Q: How does the starting nanobody sit on its target, a flagellar brake protein from Bacillaceae?

Target: MIRIQRREYVRVDTTLDVAVHPLENEFLPFSAVTADISAGGAAILIPNSTQLSQDQELVIWFSLPFQDENIDYIKVEAKILRLIPAENVRFYKVPLQFKNIDELTRQKLIRFCFQQQIQMRRKGLMAE

Starting nanobody: EVQLVESGGGLVQAGGSLRLSCVASGINAGLNLAAWYRQPPGNERDWVATIFGDLTDYADSVKGRFTVSRDNAKNTLYLQMNSLEPEDTATYYCWDGLRNIWGQGTLVTVSS

Here is the predicted structure of the unmutated complex.
Amino acid sequence: MIRIQRREYVRVDTTLDVAVHPLENEFLPFSAVTADISAGGAAILIPNSTQLSQDQELVIWFSLPFQDENIDYIKVEAKILRLIPAENVRFYKVPLQFKNIDELTRQKLIRFCFQQQIQMRRKGLMAE
Amino acid sequence: EVQLVESGGGLVQAGGSLRLSCVASGINAGLNLAAWYRQPPGNERDWVATIFGDLTDYADSVKGRFTVSRDNAKNTLYLQMNSLEPEDTATYYCWDGLRNIWGQGTLVTVSS
């Protein structure tokens, strides 16, 4: 029994453009943005008119821009954990759990999230 | 604003080949994340292939026969279709995945 799954990856609040694809042509693809991301998942913002549901699987495509101008391109399968009404009632915040992720892709995400966390800490220290 | 225009469709015999083009025009018209979809007569629109940076992926039904590619200098997405089968008959659409815009489609008919 898994009572609570603790987060084992750094999660950062960052906005990345994503393309959302169906796993088996259940819906037409659309564009969305992240609210946050980690090497284990992401939360995306989707319009409340979208007919998606909990436990539905999909594919997302996005890029990870690094400070050295390198860009990693990511394709990953994901499962919808739940649909949470956002403060703007026109959108849902949709936490996703990444599925079947290979180790190379996971390491790209880990590196990106670590770099973002460091950047946020440096900006916070300078603001003081 | 960006507009997508597909071309290269037509009638071809089974076993033949066609190359489709999708030209993006407008300010900042580069195609970074782009896909081909197709809609067979009387059916829903099905995914065919996606290109994004150095990543490509294909529907199982077209793997080994179709190749997606891009010419960034011309803002053009290509779909090379080889070993065509009657089941490939459809209107083929280009999709810009970051801007969420579609072209108007080009009809491919594969005859026996």
């Amino acid at each position: 029994m898994i009572r609570i799954q603790r987060r084992e990856y750094v999660r950062v609040d960052t906005t990345l453009d994503v393309a959302v694809h169906p796993l088996e042509n259940e819906f037409l693809p659309f564009s969305a943005v992240t609210a946050d991301i980690s090497a284990g998942g992401a939360a995306i913002l989707i319009p409340n008119s979208t007919q998606l549901s909990q436990d539905q699987e999909l594919v997302i495509w996005f890029s990870l821009p690094f400070q050295d101008e390198n860009i990693d391109y990511i394709k990953v399968e994901a499962k919808i954990l739940r649909l949470i009404p956002a403060e703007n009632v026109r959108f849902y915040k949709v936490p996703l759990q990444f599925k079947n992720i290979d180790e190379l892709t996971r390491q790209k995400l880990i590196r990106f999230c670590f770099q973002q966390q460091i950047q946020m800490r440096r900006k916070g220290l300078m603001a003081e | 604003e960006v507009q997508l225009v597909e071309s290269g469709g037509g009638l071809v015999q089974a076993g033949g080949s066609l190359r489709l083009s999708c030209v993006a025009s407008g300010i900042n018209a580069g195609l970074n994340l782009a896909a081909w979809y197709r809609q067979p007569p009387g059916n829903e629109r099905d995914w065919v292939a996606t290109i994004f940076g150095d990543l490509t992926d294909y529907a199982d039904s077209v793997k080994g026969r179709f190749t997606v590619s891009r010419d960034n200098a011309k803002n053009t997405l290509y779909l090379q279709m080889n070993s065509l089968e009657p089941e490939d008959t459809a209107t083929y659409y280009c999709w810009d995945g970051l801007r969420n815009i579609w072209g108007q489609g080009t009809l491919v008919t594969v005859s026996s």

A: Structures and binding changes alike come from a computer model assessing predicted interfaces, not from measurement. Numbering is sequential along each chain.

The nanobody covers a surface made mostly of strands. Its CDR2 residues Thr50, Phe52, Leu55 and Asp57 surround target Trp61, while CDR3 Trp95 and framework Tyr37 meet target His21 and Pro29. Each round alters the best nanobody so far, the parent.

Q: What does Leu33Pro + Asp54Ser do?

A: It is computed to be favorable and becomes the parent. In CDR1, Leu33 lay against target Ala19 and Trp61, whereas proline only grazes Ala19. Binder position 54 brushes target Tyr73 before and after. These contacts don't explain the gain.

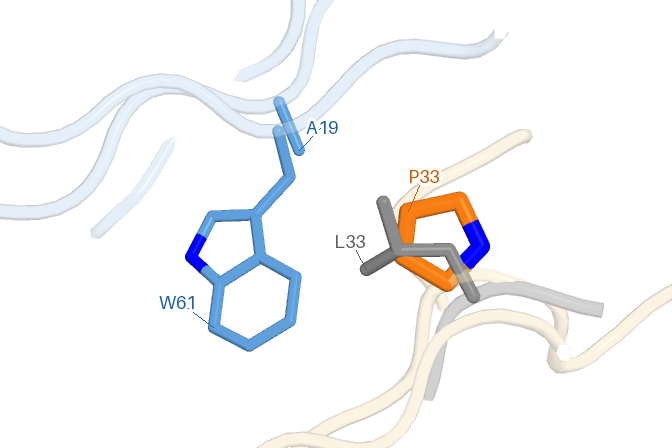
Leu33Pro near target Ala19 and Trp61, with the old side chain gray, the new one orange and target residues blue. Here and below, any dashes link polar atoms that lie close in one sampled model; the discussion ignores those that don't recur across predictions.

Q: And Phe52Ala + Trp95Ile?

A: Expect a much weaker binder, with no reliable placement. Phe52 covered target Trp61, Phe62, Ser63 and Tyr73, while Trp95 covered target Ala19, His21, Pro29 and Phe30. Losing either aromatic side chain could leave a gap.

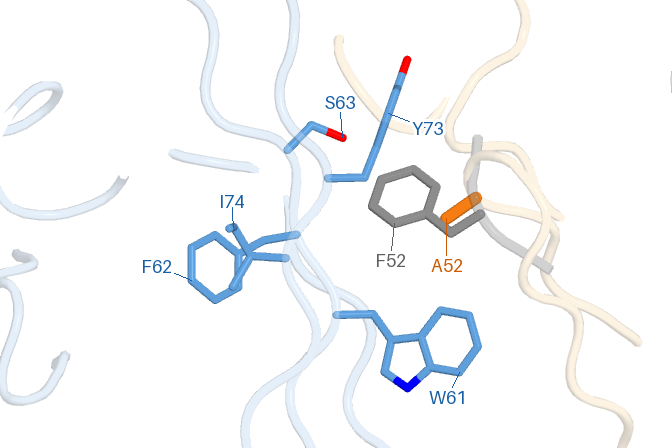
Phe52Ala beside target Trp61, Phe62, Ser63 and Tyr73.

Q: How about Gly53Lys + Asn100Ser?

A: The pair is computed to be very unfavorable, and its position is uncertain. Gly53 only skimmed target Tyr73, as Asn100 did target Pro29 to Ser31. Lysine may crowd CDR2, but such light contacts establish no cause.

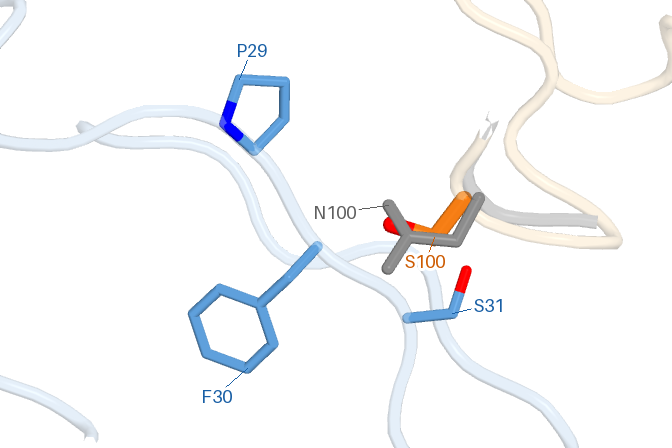
Asn100Ser near target Pro29, Phe30 and Ser31.

Q: Does Leu98Ile matter?

A: Predicted binding is essentially unchanged, so the parent stays. Leucine grazed target Asp17 and Ser31, and isoleucine grazes only Ser31, a conservative swap at the interface's edge.

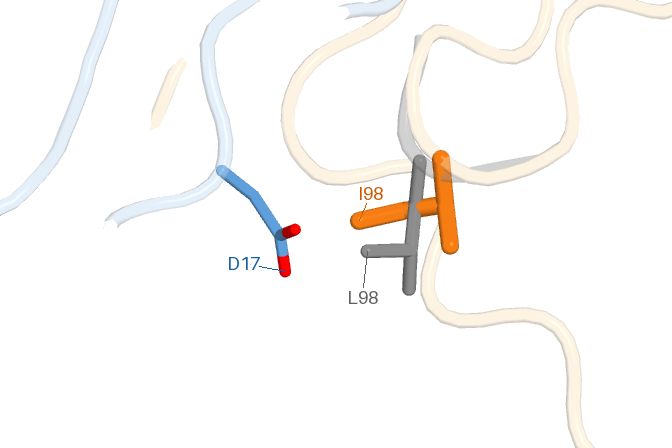
Leu98Ile beside target Asp17.

Q: What comes of Gly97Lys + Leu98Lys?

A: It is expected to be a much weaker binder. Lys97 keeps the backbone hydrogen bond to target Ser31 and adds packing along target Asp17 to Ala19. However, Lys98 finds no lasting partner, and binder Trp95 loses target His21. The added contacts may come at the cost of existing packing.

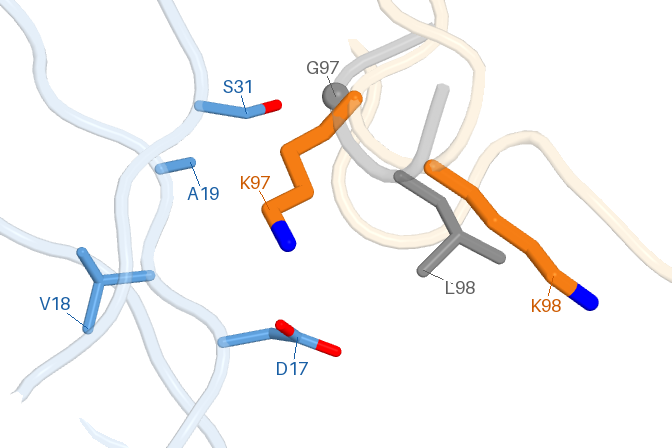
Gly97Lys + Leu98Lys near target Asp17, Val18, Ala19 and Ser31.

Q: And Asn32Leu, in CDR1?

A: This is computed to be unfavorable. Asparagine brushed target Tyr73, while leucine makes no consistent contact, perhaps leaving a hydrophobic group exposed.

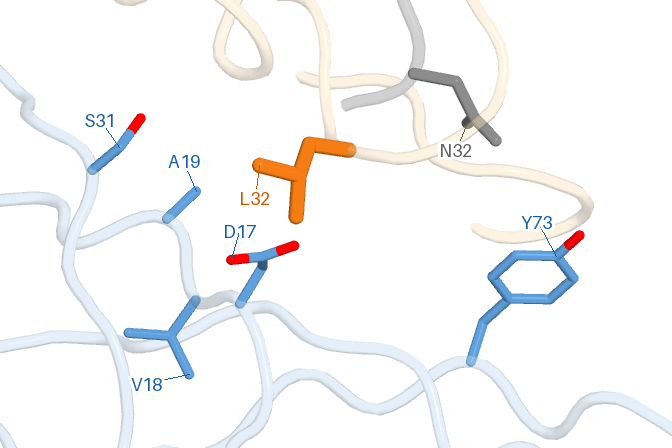
Asn32Leu with target Asp17, Ala19, Ser31 and Tyr73.

Q: How does Leu55Thr + Asn100Leu fare?

A: A much weaker binder is expected, and the model cannot place it reliably. Leu55 rested against target Trp61, Tyr73, Ile74 and Lys75, whereas Asn100 was peripheral. The shorter, polar threonine is the likelier culprit, though this round doesn't isolate it.

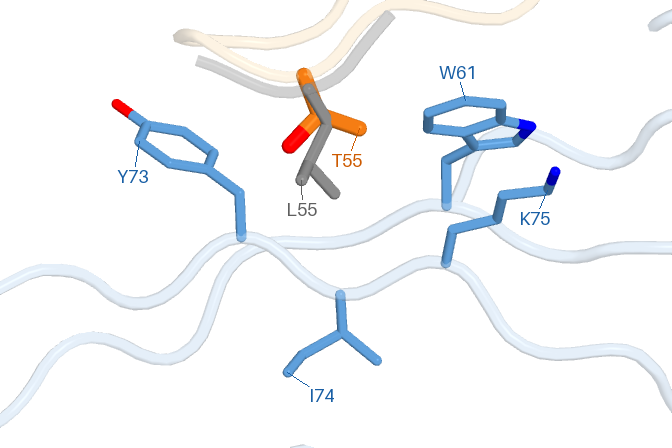
Leu55Thr beside target Trp61, Tyr73, Ile74 and Lys75.

Q: What about Phe52Gln + Leu55Ala?

A: It is computed to be strongly unfavorable, with no clear binding arrangement. Both original residues pressed on target Trp61 and Tyr73, so the pair probably strips too much hydrophobic cover from those rings.

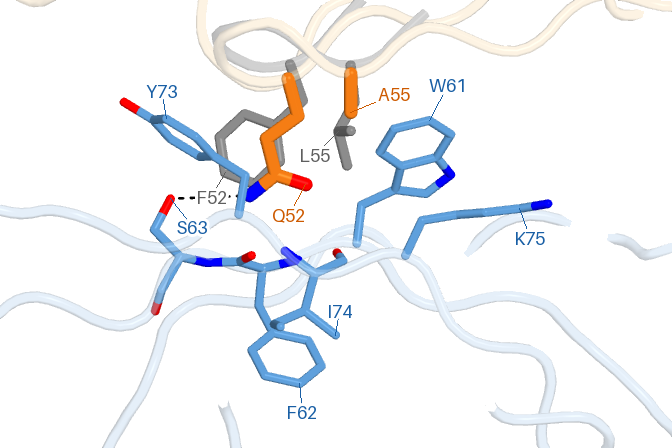
Phe52Gln + Leu55Ala near target Trp61, Ser63, Tyr73 and Lys75.

Q: And Phe52Arg + Asp57Phe?

A: This is expected to be a far weaker binder, with no dependable pose. Phe52's aromatic packing goes, as does Asp57's salt bridge to target Lys75. A more positive CDR2 may also suit that lysine poorly.

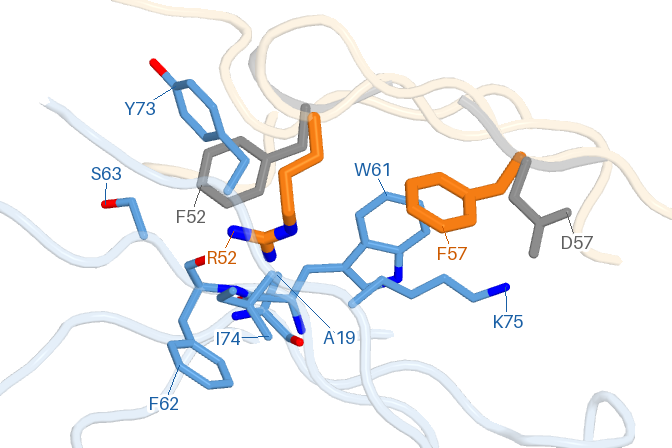
Phe52Arg + Asp57Phe laid onto the parent's pose, near target Trp61, Tyr73 and Lys75.

Q: What does Asp57Thr do alone?

A: It is computed to be very unfavorable, leaving the placement uncertain. Aspartate lay against target Trp61 and paired with target Lys75. Neutral threonine cannot form that salt bridge, which suggests the charge pair is an anchor.

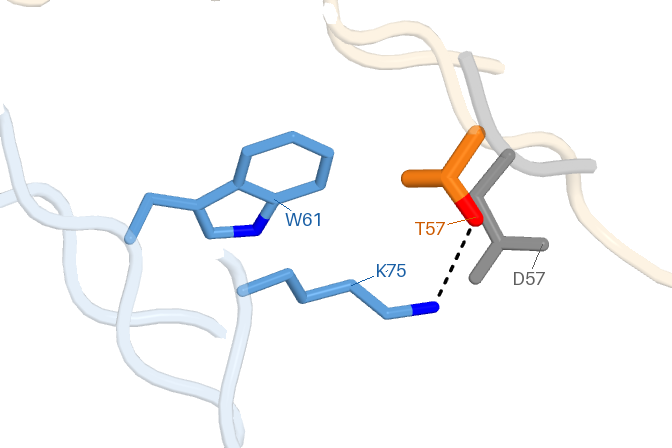
Asp57Thr beside target Trp61 and Lys75.

Q: How about Thr50Gln + Gly97Ala?

A: Expect a much weaker binder, without a settled pose. Thr50 fitted against target His21 and Trp61, and Gly97's backbone bonded to target Ser31. Both replacements are larger, and either might disturb the fit.

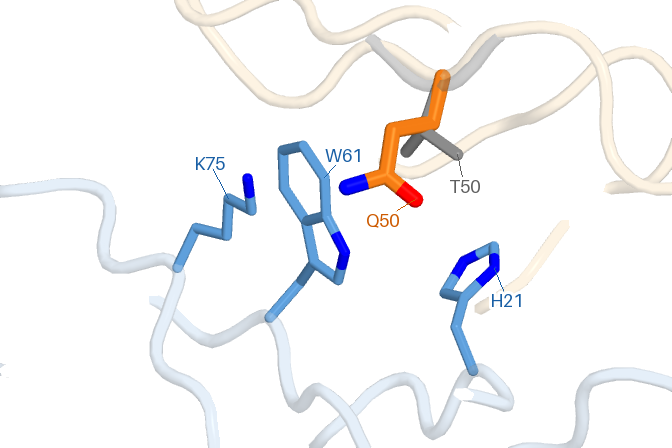
Thr50Gln laid onto the parent's pose, near target His21, Trp61 and Lys75.

Q: And Phe52Gln by itself?

A: It is expected to be a stronger binder and becomes the parent. Glutamine still lies against target Trp61, Phe62 and Tyr73, and adds hydrogen bonds to target Ser63 and the Phe62 backbone. Binder Thr50 also gains one to target His21. These bonds plausibly explain the gain. The result also points to Leu55Ala as the damaging half of the earlier pair.

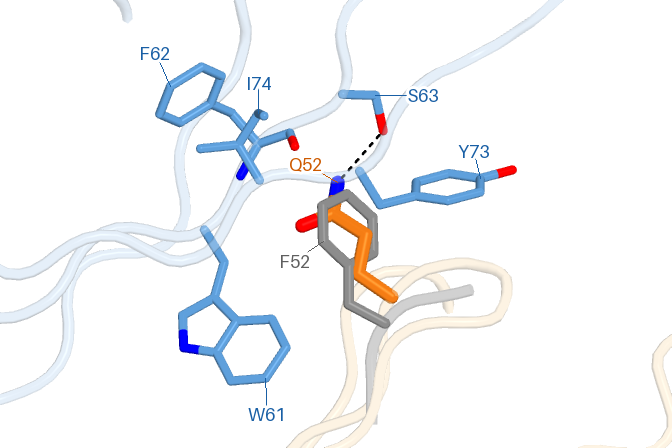
Phe52Gln beside target Trp61, Phe62, Ser63 and Tyr73.

Q: What happens with Ser54Gln + Trp95Leu?

A: The round is computed to be very unfavorable, and no trustworthy pose emerges. Ser54 hardly met target Tyr73, while Trp95 spanned target Ala19, His21, Pro29 and Phe30. Leucine, like isoleucine earlier, probably cannot replace that broad ring system.

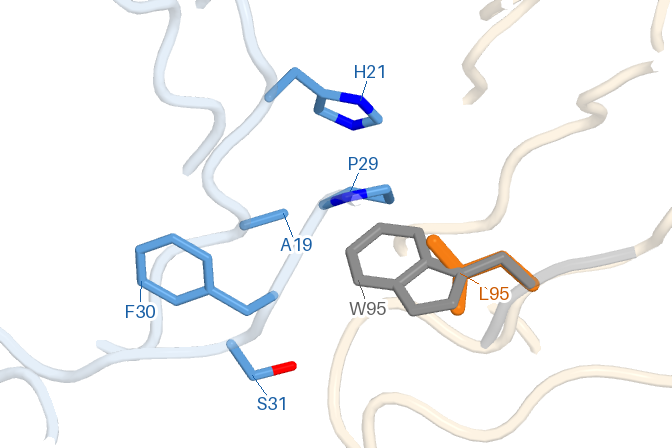
Trp95Leu laid onto the parent's pose, near target Ala19, His21, Pro29 and Phe30.

Q: And Gly53Gln + Leu98Gly?

A: A far weaker binder is expected. Gln53 gains packing against target Tyr73, but Gly98 gives up the contact this parent's leucine makes with target Asp17. Binder Tyr37 loses its packing on target His21, and binder Thr50 and Gln52 lose their hydrogen bonds to target His21 and Phe62, suggesting a wider shift.

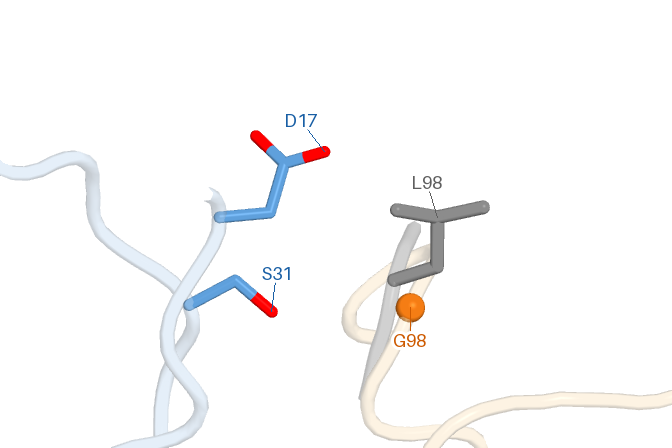
Leu98Gly near target Asp17 and Ser31.

Q: How does Thr50Ile + Gly53Leu do?

A: It is computed to be strongly unfavorable, with doubtful placement. Isoleucine cannot keep Thr50's hydrogen bond to target His21, and leucine adds bulk where glycine skimmed target Tyr73. Either could be responsible.

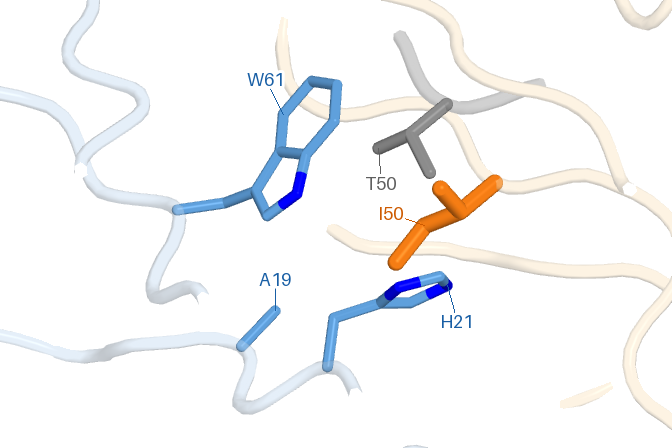
Thr50Ile beside target Ala19, His21 and Trp61.

Q: What about Ser54Pro + Leu98Lys?

A: That is expected to be a weaker binder. Pro54 settles against target Tyr73, but Lys98 loses leucine's packing on target Asp17, and binder Leu55 comes off target Lys75. The losses seem to outweigh the new contact.

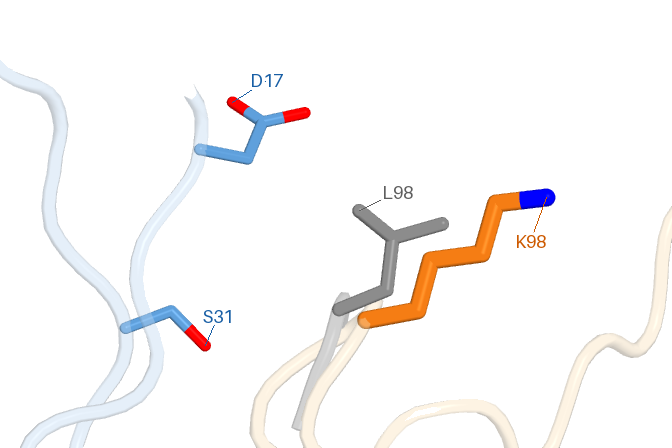
Leu98Lys near target Asp17 and Ser31.

Q: And Gln52Leu + Thr56Tyr?

A: The pair is computed to be favorable and becomes the parent. Leu52 keeps the packing against target Trp61, Phe62 and Tyr73 without glutamine's hydrogen bonds, so those appear dispensable. Binder position 56 only grazes target Trp61 either way. The contacts don't explain the gain, and neither change can take sole credit.

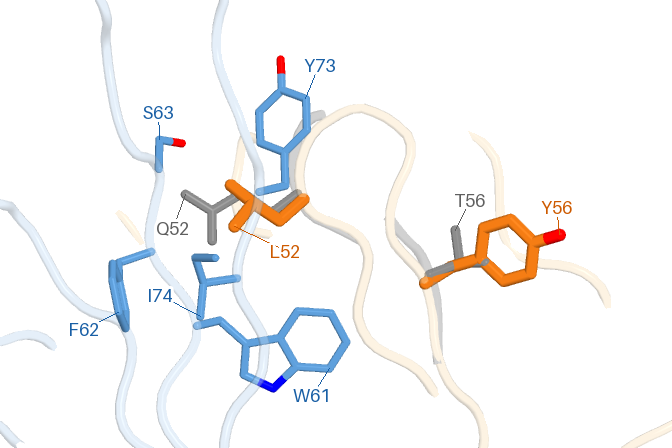
Gln52Leu + Thr56Tyr near target Trp61, Phe62, Ser63 and Tyr73.

Q: Which design is best overall?

A: The one carrying Leu33Pro + Phe52Leu + Asp54Ser + Thr56Tyr, which is expected to be a much stronger binder than the start.

Its sequence: EVQLVESGGGLVQAGGSLRLSCVASGINAGLNPAAWYRQPPGNERDWVATILGSLYDYADSVKGRFTVSRDNAKNTLYLQMNSLEPEDTATYYCWDGLRNIWGQGTLVTVSS

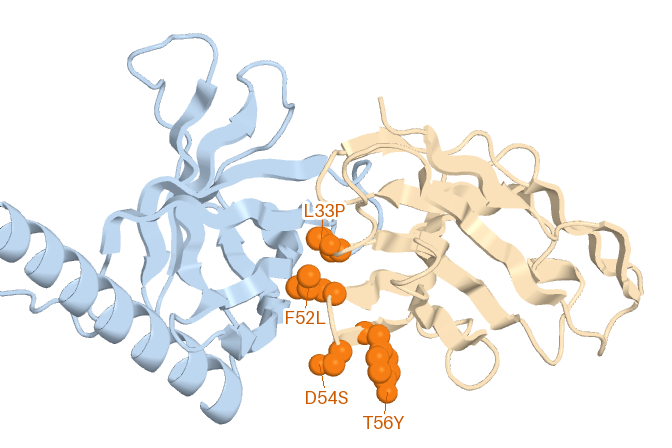
The whole final complex, target pale blue and binder pale orange, with side chains that differ from the start as orange spheres.

Q: What does this target want from a binder?

A: The predictions favor close packing around target Trp61 and Tyr73, with a negative charge beside target Lys75. The clearest evidence supports hydrophobic Leu55 and acidic Asp57 on the binder. Its position 52 is more adaptable: phenylalanine, glutamine and leucine all pack there, with leucine, alongside Tyr56, in the best design.

Around target His21 and Pro29, they favor keeping the binder's broad Trp95 and small, hydrogen-bonding Thr50, although those were only changed in pairs. Binder Tyr37 also bonds to that histidine but was never varied.

They discourage shrinking binder Leu55 or Trp95, neutralizing Asp57, enlarging Gly53 or Gly97, putting leucine at 32, or placing lysine or glycine at 98. The warnings at 53, 97 and 98 likewise rest on paired changes. New contacts are not favored when established ones are lost elsewhere in the interface.